# Substitutions in a minibinder for a bacterial MBG domain-containing protein

Target, an MBG domain-containing protein (possibly a single domain of it): MSAANYDITCEQGATFSRKFTVNDNSTPPVARDLSTYSGRMQVRPDVDSSTALLDLLSTGGSPAITLNASGEIEITVTATATAALSQGGVYDLEIESGSGTVERVIQGNFILDKEVTR

Starting minibinder, 88 residues: NSNRRGRVMIQKRGNVVLLEDLEDGTVYIIPFSPFEIDVNFEVALEDARRQGIQFEIHDGEGLVFEATEDEFLRIMRLFRRRLRRLAQ

This is the structural model for those sequences.
């Protein structure tokens, strides 16, 4: 399944935070249990770039991505990290089940709103 | 307390409906089959119009609703109910 296209805007030098709720194909839609999933989001200048501008993980002591049983994926980038960005690009967000199935949840342009005054 | 109207944006992206709560920025990712989303999305929007739900078109791709939570849930049920009828 192809990820839906959704552009996000990040203000340089400010804390960036976004939340996504992943739902199933029920009537009405029901949030998926993501408690056993991991997540990764990369931002690159373009799809073929060898270097990521951001590489966000759900692992580690202070993870940038959290996932829960209510289908919520929360992404947080510190103000220090957003201040260090020099450009926008493209992103995608992938989740991986405990069995190793990988899904691309959402993708699009990552638009950096640069600070004029520094 | 009463149901407050909030602005909601609904976008069709291939076989996915993105629903964004414009008050807090949460995006709900709602998958559909490719066949069903084309048919059910159009029908659900028409049913919403007949129920008096007001919305705006933004940039030719999105529809912005002023809707209560109950109105939103009704729209989503219309999407799925049409799907079940087509599968029978």
């Amino acid at each position: 399944m192809s990820a839906a296209n959704y552009d996000i805007t990040c203000e340089q030098g400010a804390t960036f935070s976004r939340k996504f709720t992943v739902n199933d194909n029920s009537t009405p839609p029901v949030a998926r249990d993501l408690s056993t999933y991991s997540g990764r989001m990369q931002v690159r200048p373009d799809v073929d770039s060898s270097t990521a501008l951001l590489d966000l993980l759900s692992t580690g002591g202070s993870p940038a991505i959290t996932l829960n049983a209510s289908g919520e994926i929360e992404i947080t980038v510190t103000a220090t990290a957003t201040a260090a960005l020099s450009q926008g690009g493209v992103y995608d967000l992938e989740i991986e089940s405990g069995s190793g199935t990988v899904e691309r949840v959402i993708q699009g342009n990552f638009i950096l709103d640069k600070e004029v005054t520094r | 307390n009463s149901n407050r109207r909030g602005r909601v944006m609904i976008q069709k992206r291939g076989n996915v409906v993105l629903l964004e709560d414009l008050e807090d920025g949460t995006v709900y990712i709602i998958p559909f089959s490719p066949f069903e989303i084309d048919v059910n999305f159009e029908v659900a929007l028409e049913d919403a119009r007949r129920q008096g739900i007001q919305f705006e078109i933004h940039d030719g791709e999105g529809l912005v609703f002023e809707a209560t939570e109950d109105e939103f849930l009704r729209i989503m049920r219309l999407f799925r109910r049409r799907l079940r009828r087509l599968a029978q």

The site combines a target strand (R18 to N23), the loop after it (D24 to P29), the target's N-terminal segment (M1 to Y6) and target I106. Binder strand 3 pairs with the target strand through backbone hydrogen bonds. All structures and binding effects here are model predictions, and experiments might show otherwise.

Each round modifies the best design so far, called the reference, and substitutions carry forward only when a variant replaces it. Residues belong to the binder unless labelled as the target's.

## Round 1: I29A, R81F, R84M

I29, on strand 3, pairs with the target backbone and packs against target F20, V22 and I106. On helix 2, R84 touches target T27, while R81 has no lasting contact. What are these substitutions likely to do to binding?

Result: Likely diminish it greatly. No reliable bound arrangement emerges. Alanine at 29 probably leaves a hydrophobic gap, though the other changes may contribute.

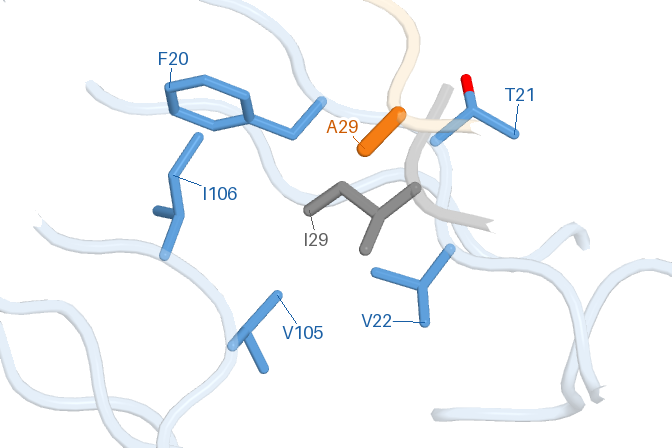
I29A beside target F20, V22 and I106, with the old side chain gray, the new one orange and target residues blue. Each close-up shows one of several predicted models, with close polar atoms joined by dashes; some don't hold up in repeat predictions, and the text doesn't count them.

## Round 2: R13E

Loop residue R13 rests on target A4 and N5, hydrogen bonding to the latter's backbone. What happens to binding if we go with R13E?

Result: Predicted binding is roughly unchanged, and the reference stays. Glutamate keeps the packing but loses the hydrogen bond, suggesting that neither that bond nor the positive charge matters much.

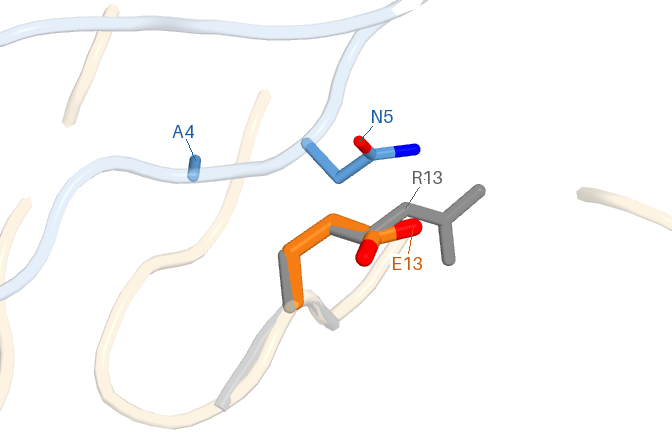
R13E beside target A4 and N5.

## Round 3: R13I, I29L, L83G

R13 touches target A4 and N5, and I29 covers target F20, V22 and I106. L83, on helix 2, has no regular target partner. How does this trio change affinity?

Result: It is predicted to lower it sharply, and the binder's placement becomes uncertain. Leucine may fit less well than the strand-favoring, beta-branched isoleucine, or glycine may loosen the helix.

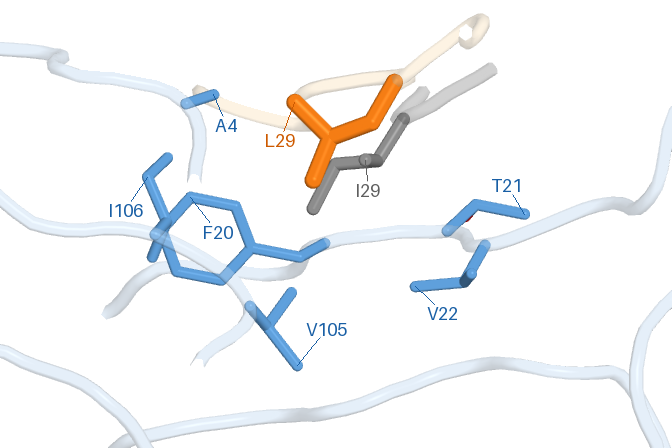
I29L among target A4, F20, V22 and I106.

## Round 4: L18A, F32W

L18, on strand 2, nestles against target A4, Y6 and I106, while loop residue F32 grazes target N25. Is this variant worth synthesizing for tighter binding?

Result: No, it is expected to bind far worse. The model finds no convincing complex. Alanine plausibly removes useful hydrophobic packing, although the bulky tryptophan could also interfere.

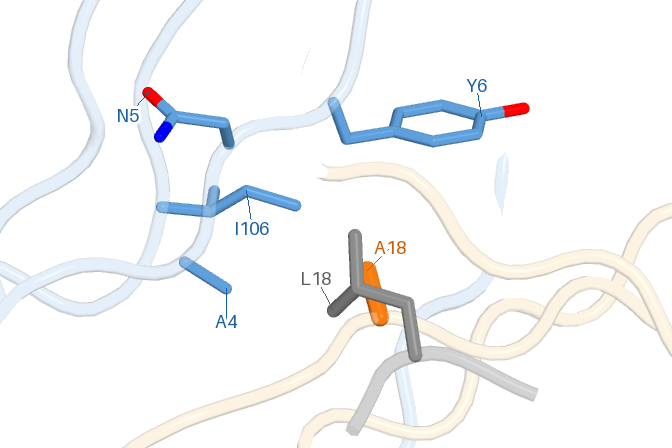
L18A beside target A4, Y6 and I106.

## Round 5: L18M, E20R

L18 contacts target A4, Y6 and I106. Its strand neighbor E20 packs against and hydrogen bonds to target Y6, and forms a salt bridge with target R18. What is this pair likely to do to binding?

Result: Likely weaken it severely, with no dependable pose. Either methionine's flexibility or the reversed charge could be responsible.

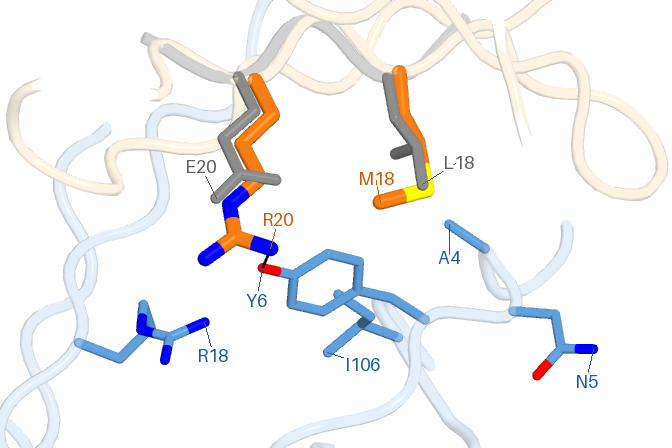
L18M and E20R with target A4, Y6, R18 and I106.

## Round 6: E20R

Now E20, the partner of target Y6 and R18, changes alone. What happens to binding with E20R?

Result: Predicted binding gets much weaker, again without a settled pose, so this substitution needs no help from L18M to do harm. Arginine cannot accept a hydrogen bond from the tyrosine as glutamate can, and it probably repels target R18.

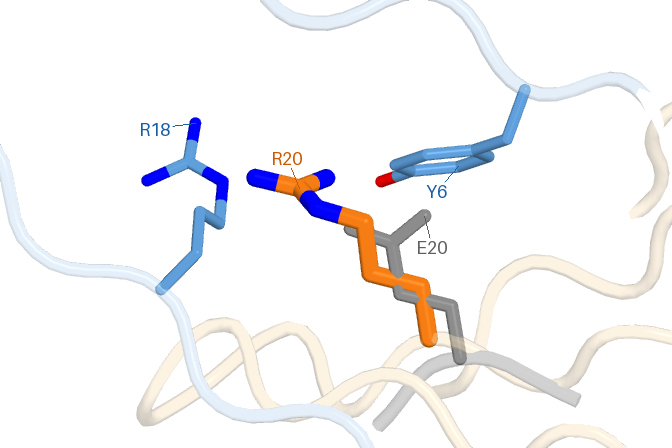
E20R beside target Y6 and R18.

## Round 7: G25N, T26D, Y28W

Along strand 3, the G25 backbone hydrogen bonds to target R18, T26 touches target K19, and Y28 lies against target T21. How do these substitutions change affinity?

Result: They lower computed affinity, leaving the binding geometry unclear. Glycine may permit a needed backbone shape, and aspartate suits strands less than threonine does, but no single cause is isolated.

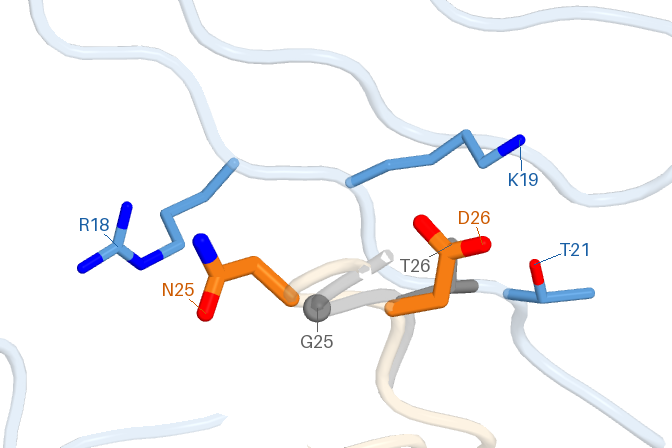
G25N and T26D with target R18, K19 and T21.

## Round 8: R81A

R81 sits on helix 2 without consistently touching the target. Is R81A worth making if the goal is tighter binding?

Result: Yes, predicted binding is far better, and this becomes the reference. A81 makes no lasting contact either. Elsewhere, L73 now meets target P28 and R80 hydrogen bonds to target T27, while the R13 hydrogen bond and E20 salt bridge disappear. Helix-favoring alanine may help helix 2 settle against the target loop.

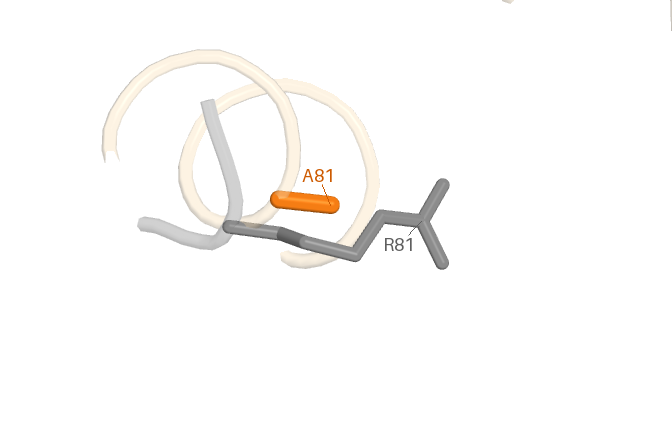
R81A, with the old binder overlaid on the new pose and no target residue close enough to draw.

## Round 9: E20N, V27F, I29T

E20 hydrogen bonds to target Y6. V27 and I29 both pair with the target strand, V27 covering target Y6 and F20, and I29 target F20 and I106. What are the three changes likely to do to binding?

Result: Likely reduce it greatly. The binder cannot be placed reliably. Phenylalanine may crowd the strand pairing, threonine adds polarity to a hydrophobic patch, and asparagine may be too short for target Y6.

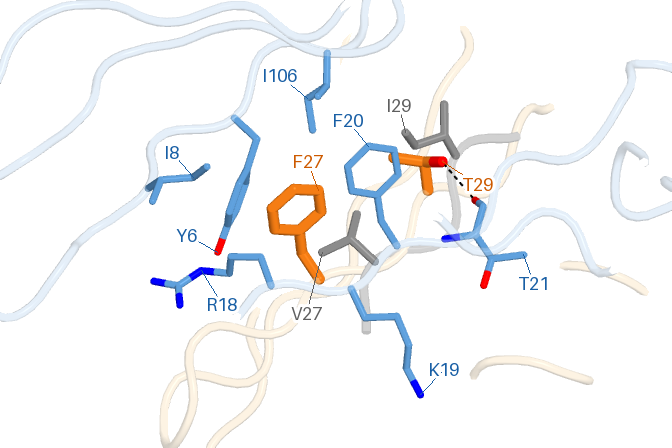
V27F and I29T with target Y6, K19, F20, T21 and I106.

## Round 10: D47E, F55Y

Neither D47, on helix 1, nor loop residue F55 keeps contact with the target. What happens to binding if we go with D47E and F55Y?

Result: Modelled binding improves greatly, and both join R81A in the reference. Neither new residue engages the target, but I30 and F32 now pack against target N25, and the P31 backbone hydrogen bonds to it. R80 loses its bond to target T27. The benefit seems indirect and cannot be assigned to either substitution.

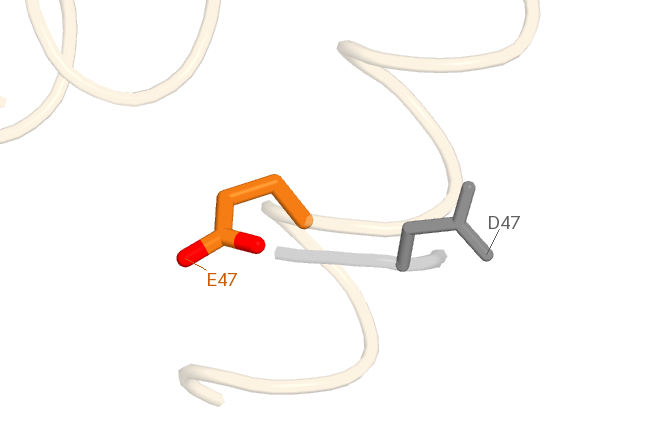
D47E, with the old binder superimposed on the new pose and no target residue nearby.

## Round 11: R13F, E36L, R77K

R13 touches target A4, E36 on helix 1 hydrogen bonds to target N25, and R77 on helix 2 brushes target T27. How does this set change affinity?

Result: Predicted affinity falls steeply. F13 and L36 lose hold of the target, K77 remains marginal, and the three contacts with target N25 from round 10 vanish. Leucine's side chain cannot hydrogen bond, which may help unravel that cluster.

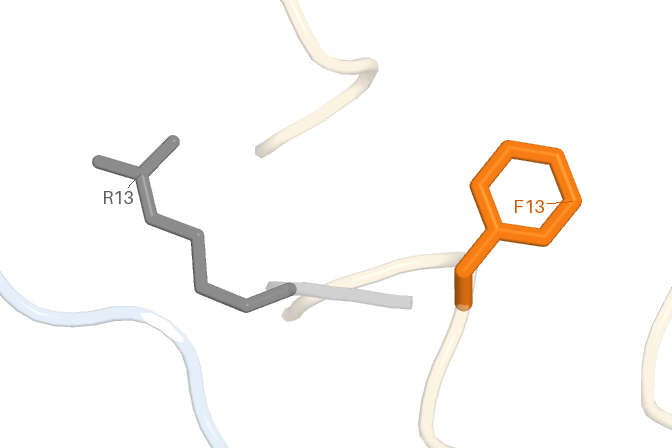
R13F, with the old binder laid over the new pose and no target residue in range.

## Round 12: A48L, M76L

A48, on helix 1, has no stable target contact, whereas M76, on helix 2, lies against target N25 and T27. Is this variant worth synthesizing for tighter binding?

Result: No, it is predicted to bind much worse. L76 touches target P29 instead, and L48 stays off the interface. Target N25 loses its I30 packing and P31 hydrogen bond. Branching at 76 or added bulk at 48 may shift the binder against the loop.

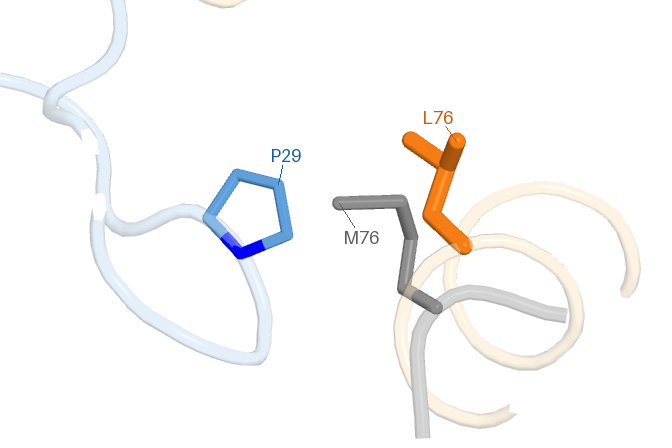
M76L near target P29, with the old binder overlaid on the new pose.

## Round 13: E69Y

E69, on helix 2, has no persistent target partner. What is E69Y likely to do to binding?

Result: Likely diminish it greatly. Y69 only skims target N23. The E20 salt bridge returns, but target N25 again loses its I30 packing and P31 hydrogen bond, suggesting that these loop contacts matter more.

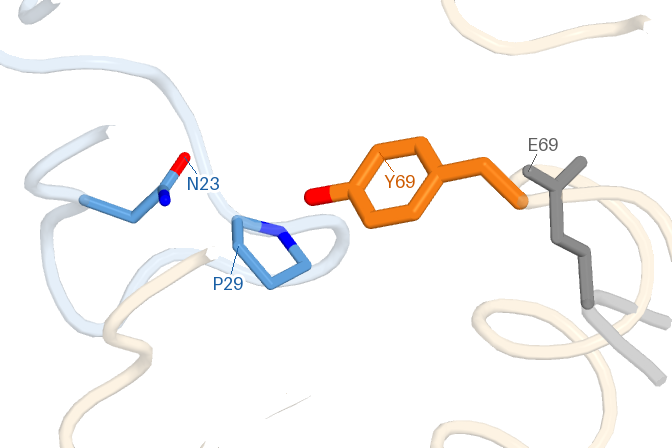
E69Y with target N23 and P29.

## Round 14: L18Q, F32D

L18 packs against target A4 and Y6, and F32 against target N25. What happens to binding with L18Q and F32D?

Result: Computed binding gets far weaker, and no trustworthy pose remains. Both substitutions put polar groups where hydrophobic side chains pack, a plausible cause. As in round 4, the two positions change together, so their effects cannot be separated.

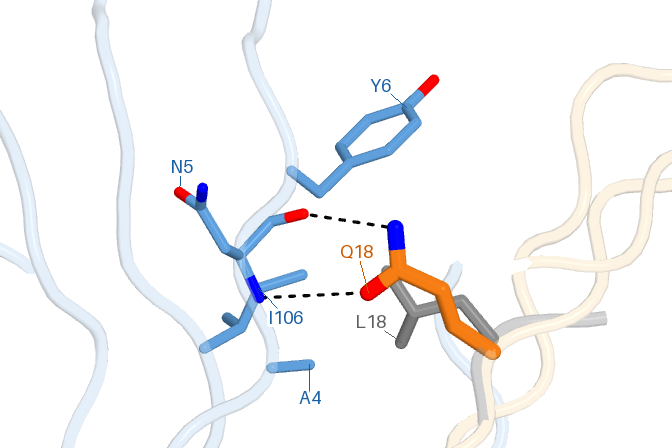
L18Q beside target A4, Y6 and I106.

## Round 15: I57P

I57 lies on strand 4, with no sustained target contact. How does I57P change affinity?

Result: It is expected to lower it sharply. P57 also stays clear of the target, yet the three round 10 contacts with target N25 are lost. Proline lacks a backbone NH, so it may distort the binder's sheet and, through that, the interface.

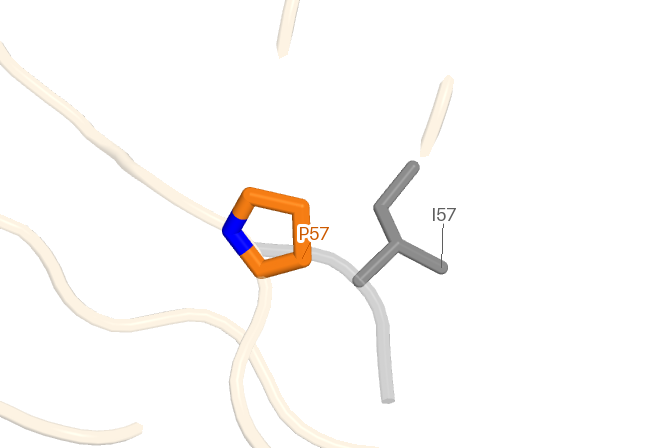
I57P, with the old binder superimposed on the new pose and no target residue near enough to show.

## Round 16: R13G, Y28Q

R13 rests on target A4, and Y28 on target T21. Is this variant worth making for tighter binding?

Result: No, predicted binding is far worse. G13 loses contact, Q28 only grazes target T21 and N23, and I30, P31 and F72 lose contacts with the target loop. The aromatic ring may support the interface, or glycine may make the binder's loop too mobile.

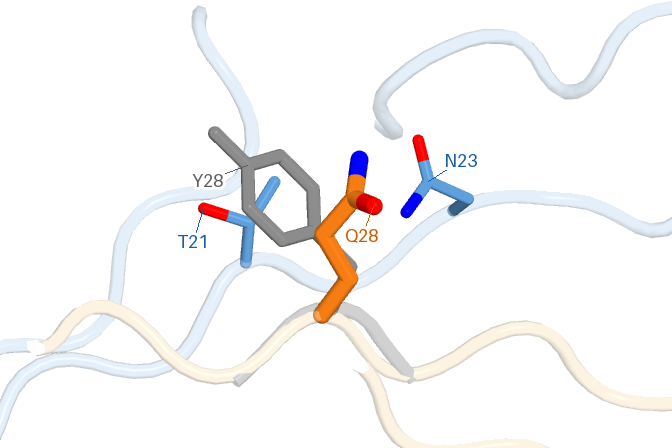
Y28Q beside target T21 and N23.

## Round 17: G14R, G62V, E69Y

G14 is in a loop, G62 on strand 5 and E69 on helix 2, and none regularly touches the target. What are these substitutions likely to do to binding?

Result: Likely enhance it, and all three enter the reference. R14 pairs backbone to backbone with target S2, hydrogen bonds to the backbone of target A3, and packs against target S2, A4 and N5. M9 now meets target Y6 and Q11 engages target N5, while R13 releases target A4. V62 makes no lasting contact, and Y69 brushes target P28 and P29. The contacts point toward G14R, especially as E69Y fares poorly alone, but no variant isolates it.

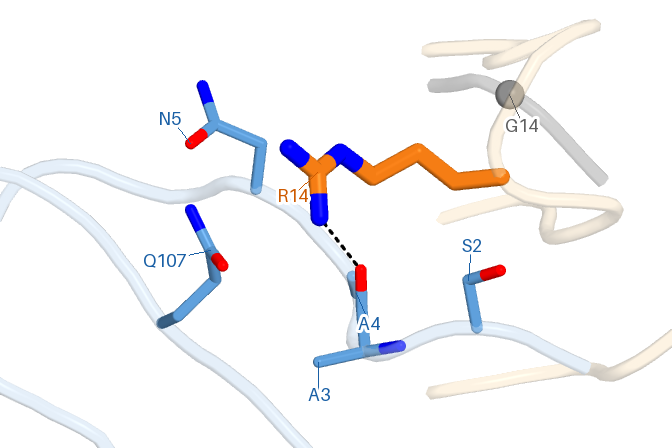
G14R with target S2, A3, A4 and N5.

## Round 18: Q11V, I30N, L73V

Q11, on strand 1, touches target N5 and hydrogen bonds to its backbone. I30, on strand 3, contacts target N25 and P29, and L73, on helix 2, meets target P28. What happens to binding if we make all three changes?

Result: Predicted binding gets much weaker, and the reference stays. Both valines lose contact, N30 makes only a backbone hydrogen bond to target N23, and R14 loses its hydrogen bonds. Shorter or more polar side chains appear to loosen both ends of the site.

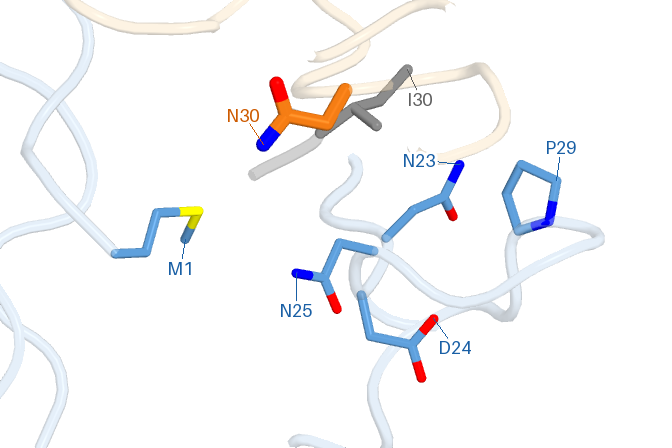
I30N with target N23, D24, N25 and P29.

## The final design

The best design comes from round 17 and carries G14R, D47E, F55Y, G62V, E69Y and R81A. It is predicted to bind far better than the start, with a confidently modelled interface.

Final sequence: NSNRRGRVMIQKRRNVVLLEDLEDGTVYIIPFSPFEIDVNFEVALEEARRQGIQYEIHDGEVLVFEATYDEFLRIMRLFRARLRRLAQ

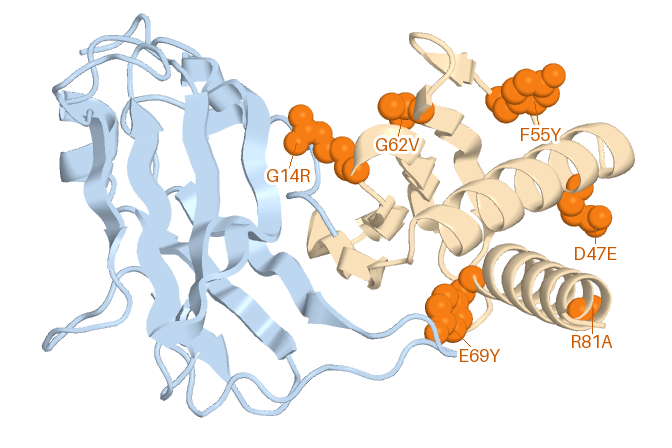
The final complex, with the target pale blue, the binder pale orange and side chains that differ from the start as orange spheres.

## What this target wants from a binder

The predictions favor a strand paired with target K19, T21 and N23, carrying beta-branched hydrophobic residues at 27 and 29 over target Y6, F20 and I106. Alongside, they favor leucine at 18, tyrosine at 28 and glutamate at 20, whose hydrogen bond to target Y6 persists while its salt bridge seems dispensable.

At the target's N-terminus, the best model uses long side chains: M9 for packing, and Q11 and R14 for hydrogen bonds too. At the other end it surrounds target N25 with I30, P31, F32 and M76, plus hydrogen bonds from E36 and R80, while hydrophobic F72 and L73 cover target P29 and P28. Changes away from the interface can matter greatly, apparently by altering the fit against this loop.

The predictions argue against arginine at 20, proline in strand 4 and E69Y on its own. More tentatively, since these changes come in combinations, they disfavor small or polar residues at 18 and 29, leucine at 29, bulk at 27, and replacements that loosen the contacts around target N25.